Target, a DUF1934 domain-containing protein: MVERAVKIEVKGTSDGQTIELKTTGKYIKKNESEYLEYLDDDNVRNYMKIEKDSIYLTKYTNPPTNMIFKEKEKHEFKYQTPCGSMDMSILTKELKVNQQGYDYDICIRYDMIVSEEIMEKELTILVR

Starting nanobody, numbered sequentially along its chain: EVQLVESGGGLVQAGGSLRLSCVASGITEGMYNAAWYRQPPGNERDWVATITILLRLYADSVKGRFTVSRDNAKNTLYLQMNSLEPEDTATYYCWDIDRKIWGQGTLVTVSS

Modelled complex:
Amino acid sequence: MVERAVKIEVKGTSDGQTIELKTTGKYIKKNESEYLEYLDDDNVRNYMKIEKDSIYLTKYTNPPTNMIFKEKEKHEFKYQTPCGSMDMSILTKELKVNQQGYDYDICIRYDMIVSEEIMEKELTILVR
Amino acid sequence: EVQLVESGGGLVQAGGSLRLSCVASGITEGMYNAAWYRQPPGNERDWVATITILLRLYADSVKGRFTVSRDNAKNTLYLQMNSLEPEDTATYYCWDIDRKIWGQGTLVTVSS
Repeated sequence: MVERAVKIEVKGTSDGQTIELKTTGKYIKKNESEYLEYLDDDNVRNYMKIEKDSIYLTKYTNPPTNMIFKEKEKHEFKYQTPCGSMDMSILTKELKVNQQGYDYDICIRYDMIVSEEIMEKELTILVR
Repeated sequence: EVQLVESGGGLVQAGGSLRLSCVASGITEGMYNAAWYRQPPGNERDWVATITILLRLYADSVKGRFTVSRDNAKNTLYLQMNSLEPEDTATYYCWDIDRKIWGQGTLVTVSS
């Protein structure tokens, strides 16, 4: 198992609004699996499993929110709000995971769907 | 003690814009689940917008004109109000959903 501190730049775009975060996170390689751990702009711990064609993201809300990103796939999850649990889904339109040396560029373009409302989102993660 | 203080209210002409702020003091973490409400003169407090970690939700009467946002580095909740109408005249309150705390309110008056 390999662990190292990394510089992480996260850029999230939702309905034309952009949020940017520059932070230090943890890169973890265990067996042949690769993971990132970082605090997002809401100070919520994020744990991301990076695979060639998929991203598995856990946001440590209470209870945790688990999101699956696989290009051209729709994956359901439950999201706990103060007003109750909501059934939501993510439709991944484009997933790019580029590695050059020890640098990662990850771009995910997706729709978040709740009660037939569609929120177009883009997530960009740079690991250095 | 946690306190919420709204600001940015005032008098504005119809069609104008205002940006309200709600600053939380006495907290070390951000406002993750929060809302804006408004109370028109002589009426009950009405829901305007809610922000959570994943969602931003709006009352039908303000959808497309108002935008809720936050800056957790400043422990501040925002409400951008565009294309204001006289019916938007109210005292606006922020509400921290998890902590169950109201702000003191800021008055918005929209003249025709």

Every structure and effect described here was computed, and none was measured.

## Round 1: position 54

Nanobody Leu54, in the CDR2 loop, became Ile. Its contacts were unknown because the starting design, the first parent, had no reliable placement on the target. As modeled, the replacement appeared to impair binding. The variant could not be placed either, leaving the result unexplained.

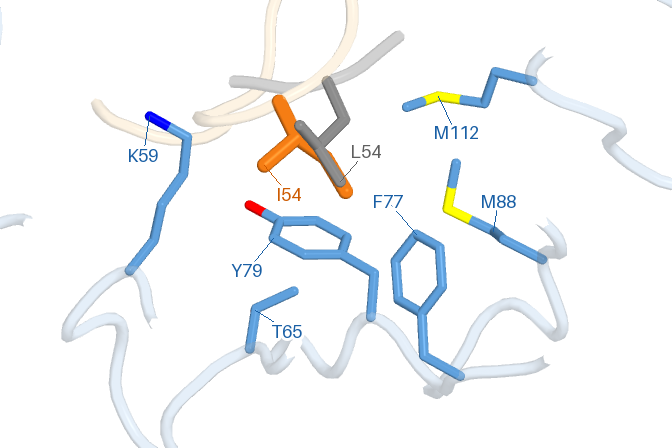
Leu54 (gray) to Ile (orange), with target Lys59, Phe77, Tyr79 and Met112 in blue. Dashes in these pictures mark polar contacts in a single prediction; the text goes by what most predictions agree on, which may be fewer bonds.

## Round 2: polar side chains

Asn33 to Asp, Thr52 to Glu, Leu54 to His and Asp98 to Asn were tried on the same parent. Together they made predicted binding weaker. There were no dependable contacts to interpret.

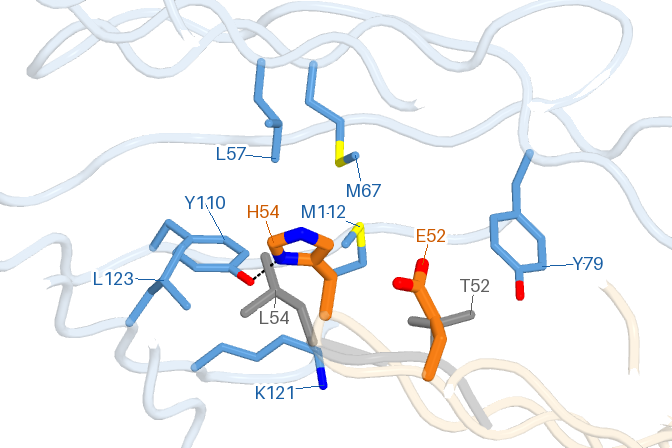
Leu54 to His and Thr52 to Glu, with target Met67, Tyr79 and Lys121.

## Round 3: CDR1 and CDR2

Next came Tyr32 to Phe, Asn33 to Ile, Leu54 to Tyr and Arg56 to Gln. The computed verdict was that they destabilized binding. The placement remained too uncertain to say why.

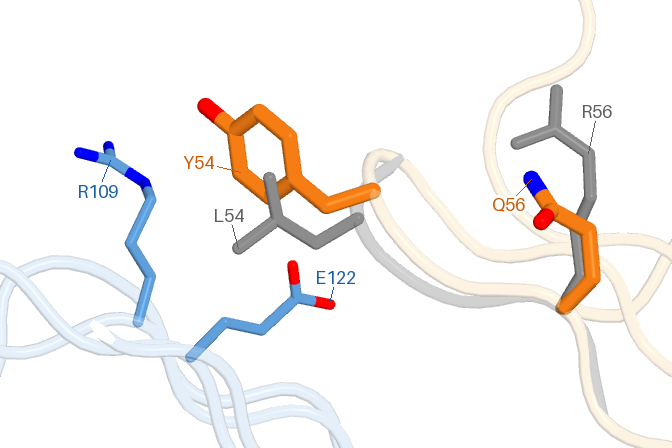
Leu54 to Tyr and Arg56 to Gln, with target Arg109 and Glu122.

## Round 4: CDR2 and CDR3

This round combined Thr52 to Met, Ile53 to Phe, Arg56 to Ser and Ile97 to Met. The predicted effect on binding was negative, again without a trustworthy structure. The starting design remained the parent.

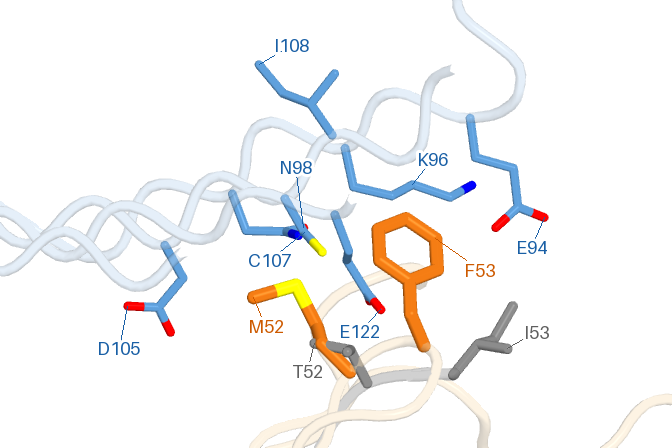
Ile53 to Phe and Thr52 to Met, with target Lys96, Cys107 and Glu122.

## Round 5: position 55

Leu55 to Phe changed a single CDR2 residue, and predicted binding was enhanced. The nanobody now took a definite position, with Phe55 against target Met86, Met88, Met112 and Met119. Flexible, sulfur-containing methionines pack well around aromatic rings, so this patch probably gave the loop an anchor. The variant became the parent.

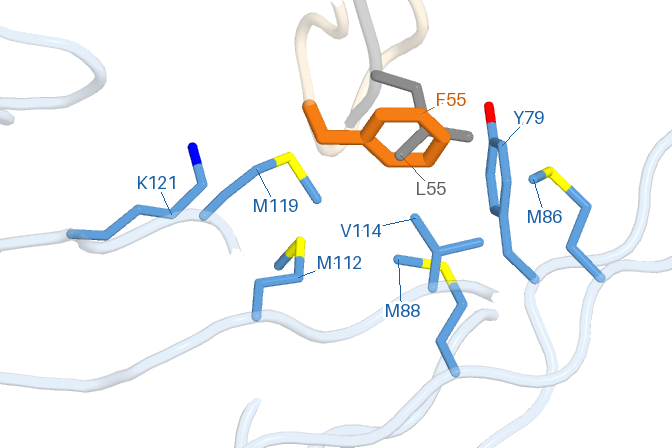
Leu55 to Phe, with target Met86, Met88, Met112 and Met119.

## Round 6: charges and rings

The replacements were Tyr32 to Asp, Asn33 to Phe, Phe55 to Tyr and Leu57 to Arg. In the parent, Tyr32 hydrogen-bonded to the backbone of target Asp42, Asn33 bonded to target Tyr79, and Phe55 and Leu57 lay on the methionine patch.

The modeled set appeared to impair binding severely, and the definite placement was lost. An acid beside target Asp42 or a hydroxyl among the methionines could have been responsible, but neither was tested alone.

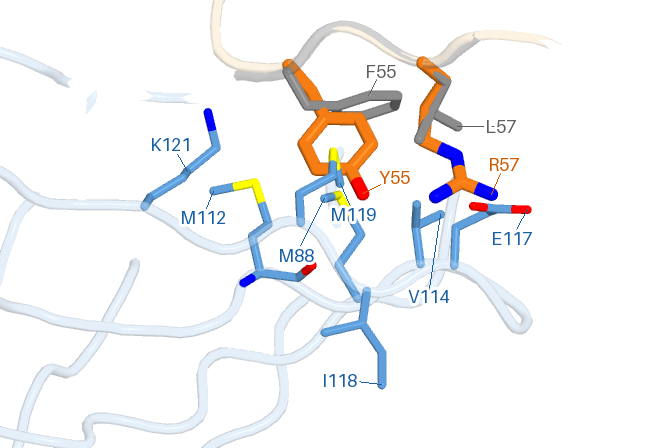
Phe55 to Tyr and Leu57 to Arg, with target Met88, Met112 and Met119.

## Round 7: all three loops

Tyr32 to Arg and Asn33 to Tyr changed the partners of target Asp42 and Tyr79. Alongside them, Arg56 to Thr and Ile97 to Tyr changed residues that only grazed the target.

These made predicted binding stronger, and all four were carried forward. Arg32 hydrogen-bonded to the backbone of target Asp42 and Asn43, Tyr33 rested on target Thr81, Pro82 and Cys83, and Tyr97 joined it on the last two. Target Tyr79 gained backbone hydrogen bonds with nanobody Ile53 and Leu54, plus contact with Phe55. A better hold on two target loops probably helped, though the credit belongs to the whole set.

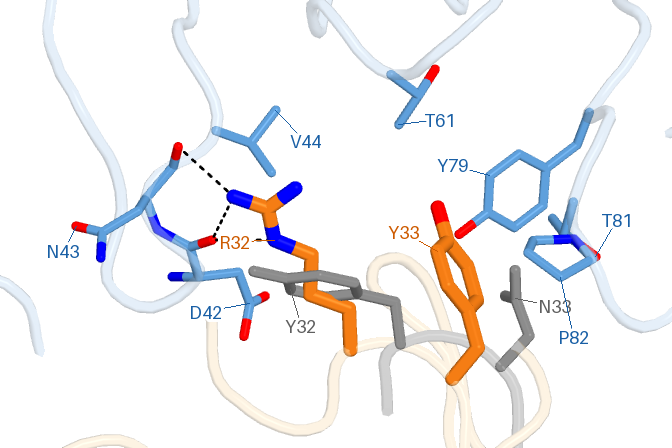
Asn33 to Tyr and Tyr32 to Arg, with target Asp42, Asn43, Thr81 and Pro82.

## Round 8: positions 32, 33, 52 and 55

Arg32 to Lys and Tyr33 to Ile altered those loop contacts, while Thr52 to Val and Phe55 to Trp altered two neighbors of target Tyr79. The combination was predicted to be strongly destabilizing, and no reliable arrangement emerged. Tryptophan may have been too bulky, but any of the four could have contributed.

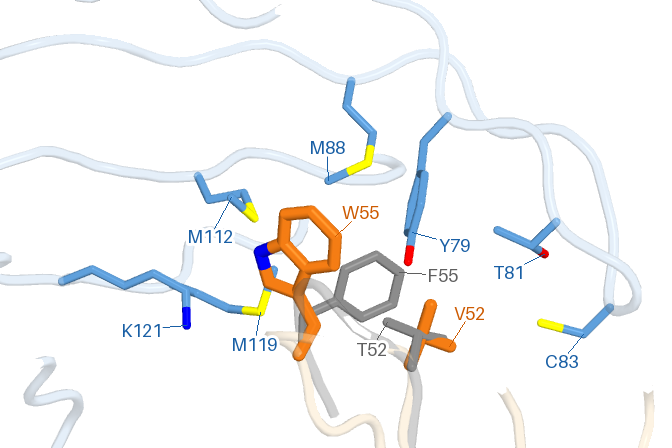
Phe55 to Trp and Thr52 to Val, with target Tyr79, Met88 and Met112.

## Round 9: positions 52 and 55

Thr52 to Ser removed a methyl group beside target Tyr79, and Phe55 to Tyr added a hydroxyl to the ring among the target's methionines. The computed effect on binding was strongly negative, and the placement became uncertain. As in round 6, burying a hydroxyl in a nonpolar patch was a plausible cost, although the serine could not be ruled out.

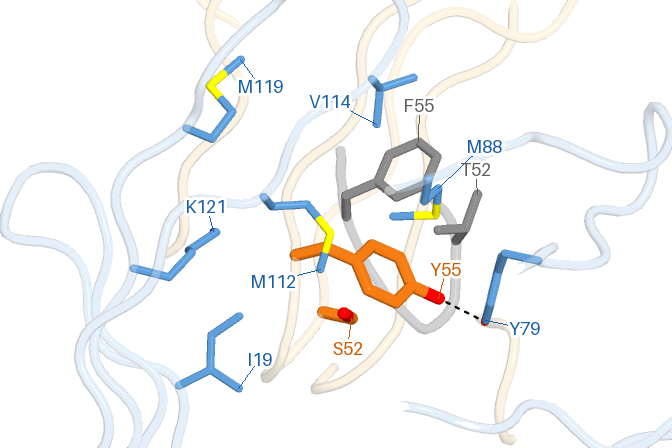
Phe55 to Tyr and Thr52 to Ser, with target Tyr79, Met112 and Met119.

## Round 10: positions 32, 55, 57 and 98

Arg32 to Leu and Phe55 to Met came with Leu57 to Met, beside target Glu117, and Asp98 to Thr, at the edge of target Pro82. Predicted binding was greatly diminished.

Leu32 still touched target Asp42 but made neither of arginine's hydrogen bonds. Met55 stayed on the patch and reached target Val114, yet lost target Tyr79 and Met112. Both sets of losses may have mattered.

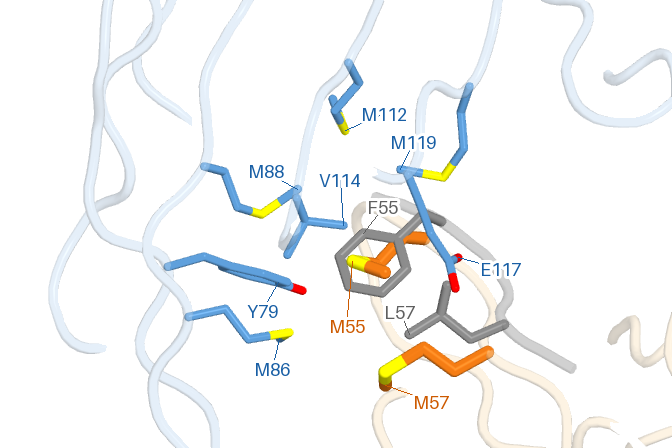
Phe55 to Met and Leu57 to Met, with target Met86, Val114 and Met119.

## Round 11: position 32

Arg32 to His changed only the residue bonded to the backbone of target Asp42 and Asn43. In the model, it appeared to impair binding sharply, leaving no dependable placement. Histidine was probably too short to reach the backbone that arginine, and tyrosine before it, had engaged.

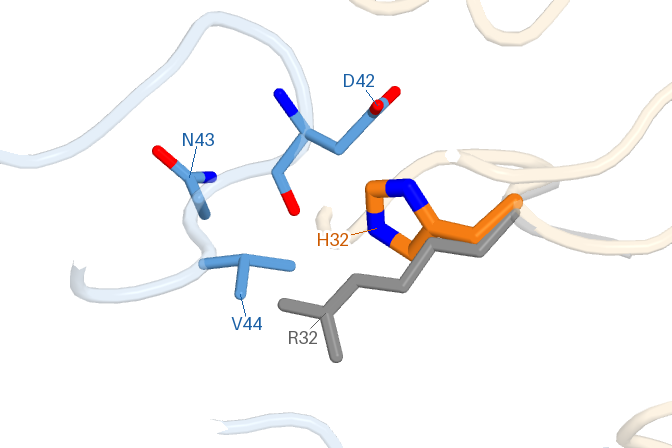
Arg32 to His, with target Asp42, Asn43 and Val44.

## Round 12: a ring at position 54

Leu54 to Phe enlarged a side chain nestled among target Lys59, Met67, Phe77, Tyr79 and Met112. It made predicted binding weaker.

The ring added target Thr65 and Met88 to its contacts, but the residue's backbone hydrogen bond moved from target Tyr79 to Lys121. Nanobody Ile53 also lost its bond to that tyrosine, and Phe55 lost target Met112. The larger residue seemed to gain contacts at its neighbors' expense.

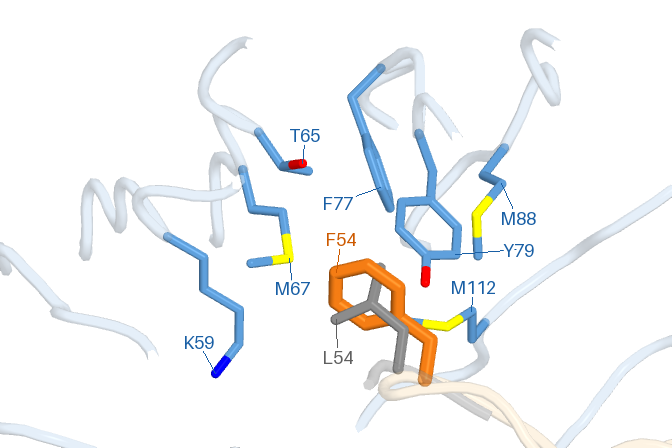
Leu54 to Phe, with target Thr65, Met67, Phe77 and Tyr79.

## Round 13: positions 33, 54, 97 and 98

Leu54 to Gly removed that same side chain, while Tyr33 to Asp, Tyr97 to Phe and Asp98 to Tyr changed the residues around target Pro82. The computed verdict was a large destabilization, with no settled arrangement. Lost packing at nanobody positions 33 and 54 was one possible cause.

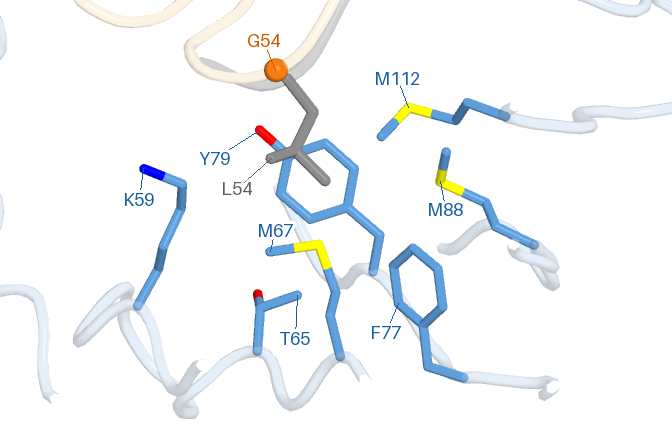
Leu54 to Gly, with target Met67, Phe77, Tyr79 and Met112.

## Round 14: positions 50, 54, 97 and 98

Tyr97 to Phe and Asp98 to Tyr recurred, now with Leu54 to Tyr and Thr50 to Leu; the threonine had just brushed target Cys83. The predicted effect was strongly negative, and the variant could not be placed reliably. Crowding at position 54 would fit round 12, but the CDR3 pair shared with round 13 was also a suspect.

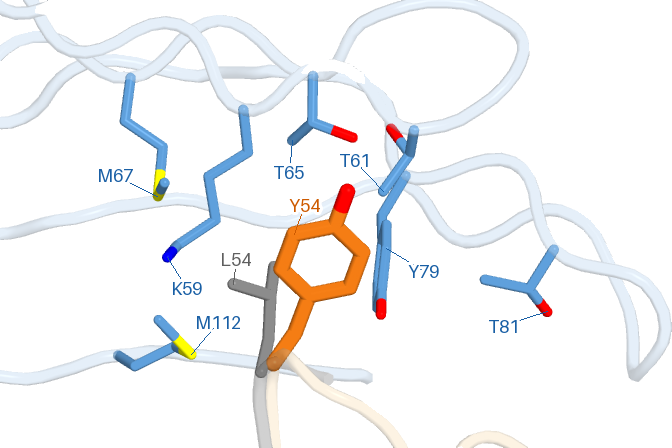
Leu54 to Tyr, with target Lys59, Met67 and Tyr79.

## Round 15: positions 33, 53, 55 and 98

Tyr33 to His and Asp98 to Ile fell near target Pro82, Ile53 to Phe beside target Asp42, and Phe55 to Val on the methionine patch. Modeled binding was much diminished, and the contacts became unreliable. Valine may have underfilled the patch, though its effect could not be separated from the others.

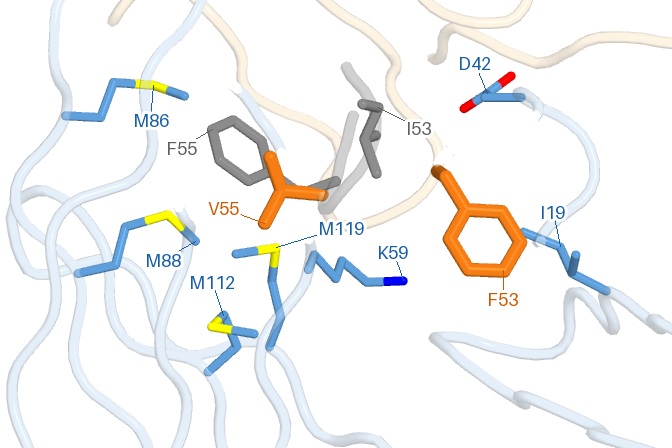
Phe55 to Val and Ile53 to Phe, with target Asp42, Met86 and Met88.

## Round 16: position 56

Thr56 to Asn replaced a residue in faint contact with target Met119. As modeled, it appeared to leave binding essentially unaffected, and the parent was kept. Asn56 hydrogen-bonded to target Asp15 and Tyr33 to target Tyr79, while Leu57 left target Glu117. The new bonds may have done little more than replace bonds to water.

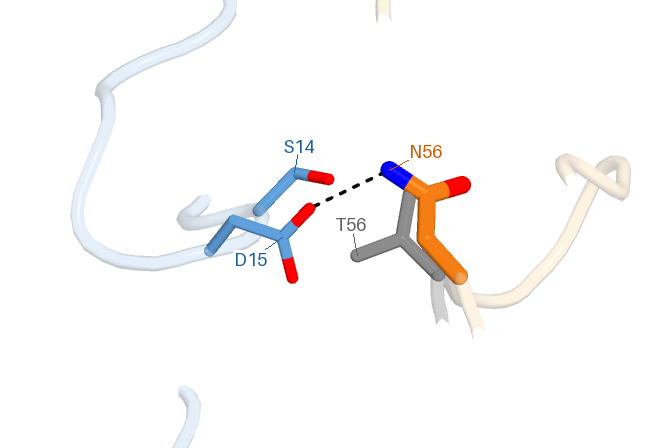
Thr56 to Asn, with target Ser14 and Asp15.

## Round 17: position 33

Tyr33 to Val removed the ring lying across target Thr81, Pro82 and Cys83. This made predicted binding weaker. Valine reached only the proline, and nanobody Leu54 lost its backbone bond to target Tyr79. Tyrosine's broad face probably covered this stretch better and helped hold CDR2 in position.

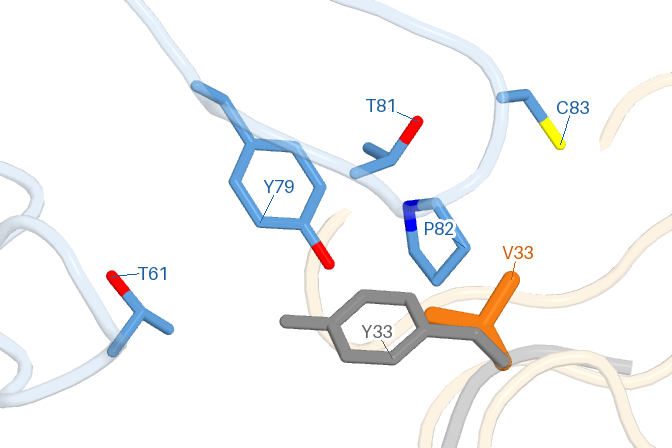
Tyr33 to Val, with target Thr81, Pro82 and Cys83.

## Round 18: positions 30 and 98

Gly30 to Pro was paired with Asp98 to Glu. The glycine had no consistent target contact, and the aspartate only skimmed target Pro82. The pair was predicted to stabilize binding and was kept.

Pro30 lay against target Asp42 and Asn43, nanobody Glu29 gained a hydrogen bond to that asparagine, and Glu98 settled onto target Pro82. Proline may have stiffened CDR1 while glutamate supplied extra reach, but neither was tried alone.

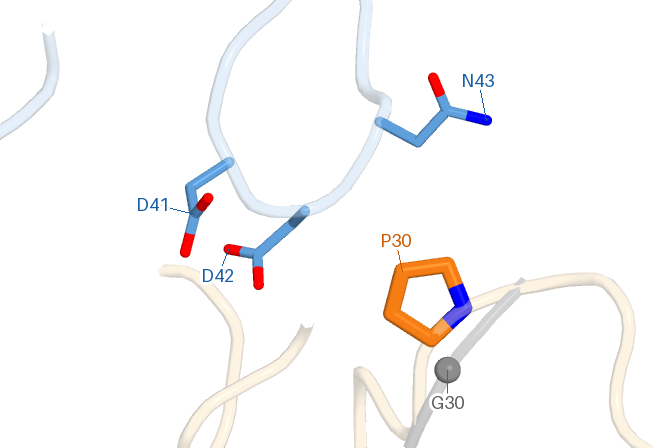
Gly30 to Pro, with target Asp41, Asp42 and Asn43.

## What the predictions favor

The best design overall came from round 18: EVQLVESGGGLVQAGGSLRLSCVASGITEPMRYAAWYRQPPGNERDWVATITILFTLYADSVKGRFTVSRDNAKNTLYLQMNSLEPEDTATYYCWDYERKIWGQGTLVTVSS

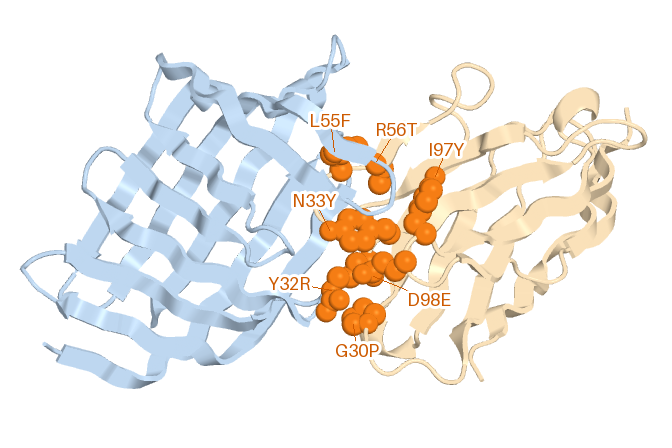
The final complex, with the target pale blue, the nanobody pale orange and side chains that differ from the start as orange spheres.

This design carried Gly30 to Pro, Tyr32 to Arg, Asn33 to Tyr, Leu55 to Phe, Arg56 to Thr, Ile97 to Tyr and Asp98 to Glu. Its predicted binding was far better than the starting design's, although confidence in the interface was only moderate. The framework also took part, with Lys63 and Arg70 forming salt bridges to target Glu117 and Asp42, respectively.

The predictions favor a closely fitted nonpolar center: binder Phe55 on the target's four-methionine patch, Leu54 beside it, and CDR2 hydrogen bonds to target Tyr79. At the target's Asp42 loop, they favor the long hydrogen-bond donor Arg32, accompanied by Pro30. Around target Pro82, they favor the broad ring of Tyr33, with Tyr97 and Glu98 nearby. Support for binder positions 30, 97 and 98 came only from combined replacements, and position 56 accepted either threonine or asparagine.

The predictions argue against histidine at binder position 32, valine at 33, and isoleucine or a ring at 54. Every variant that gave up Phe55 was also predicted to bind far more weakly, though each carried other replacements too.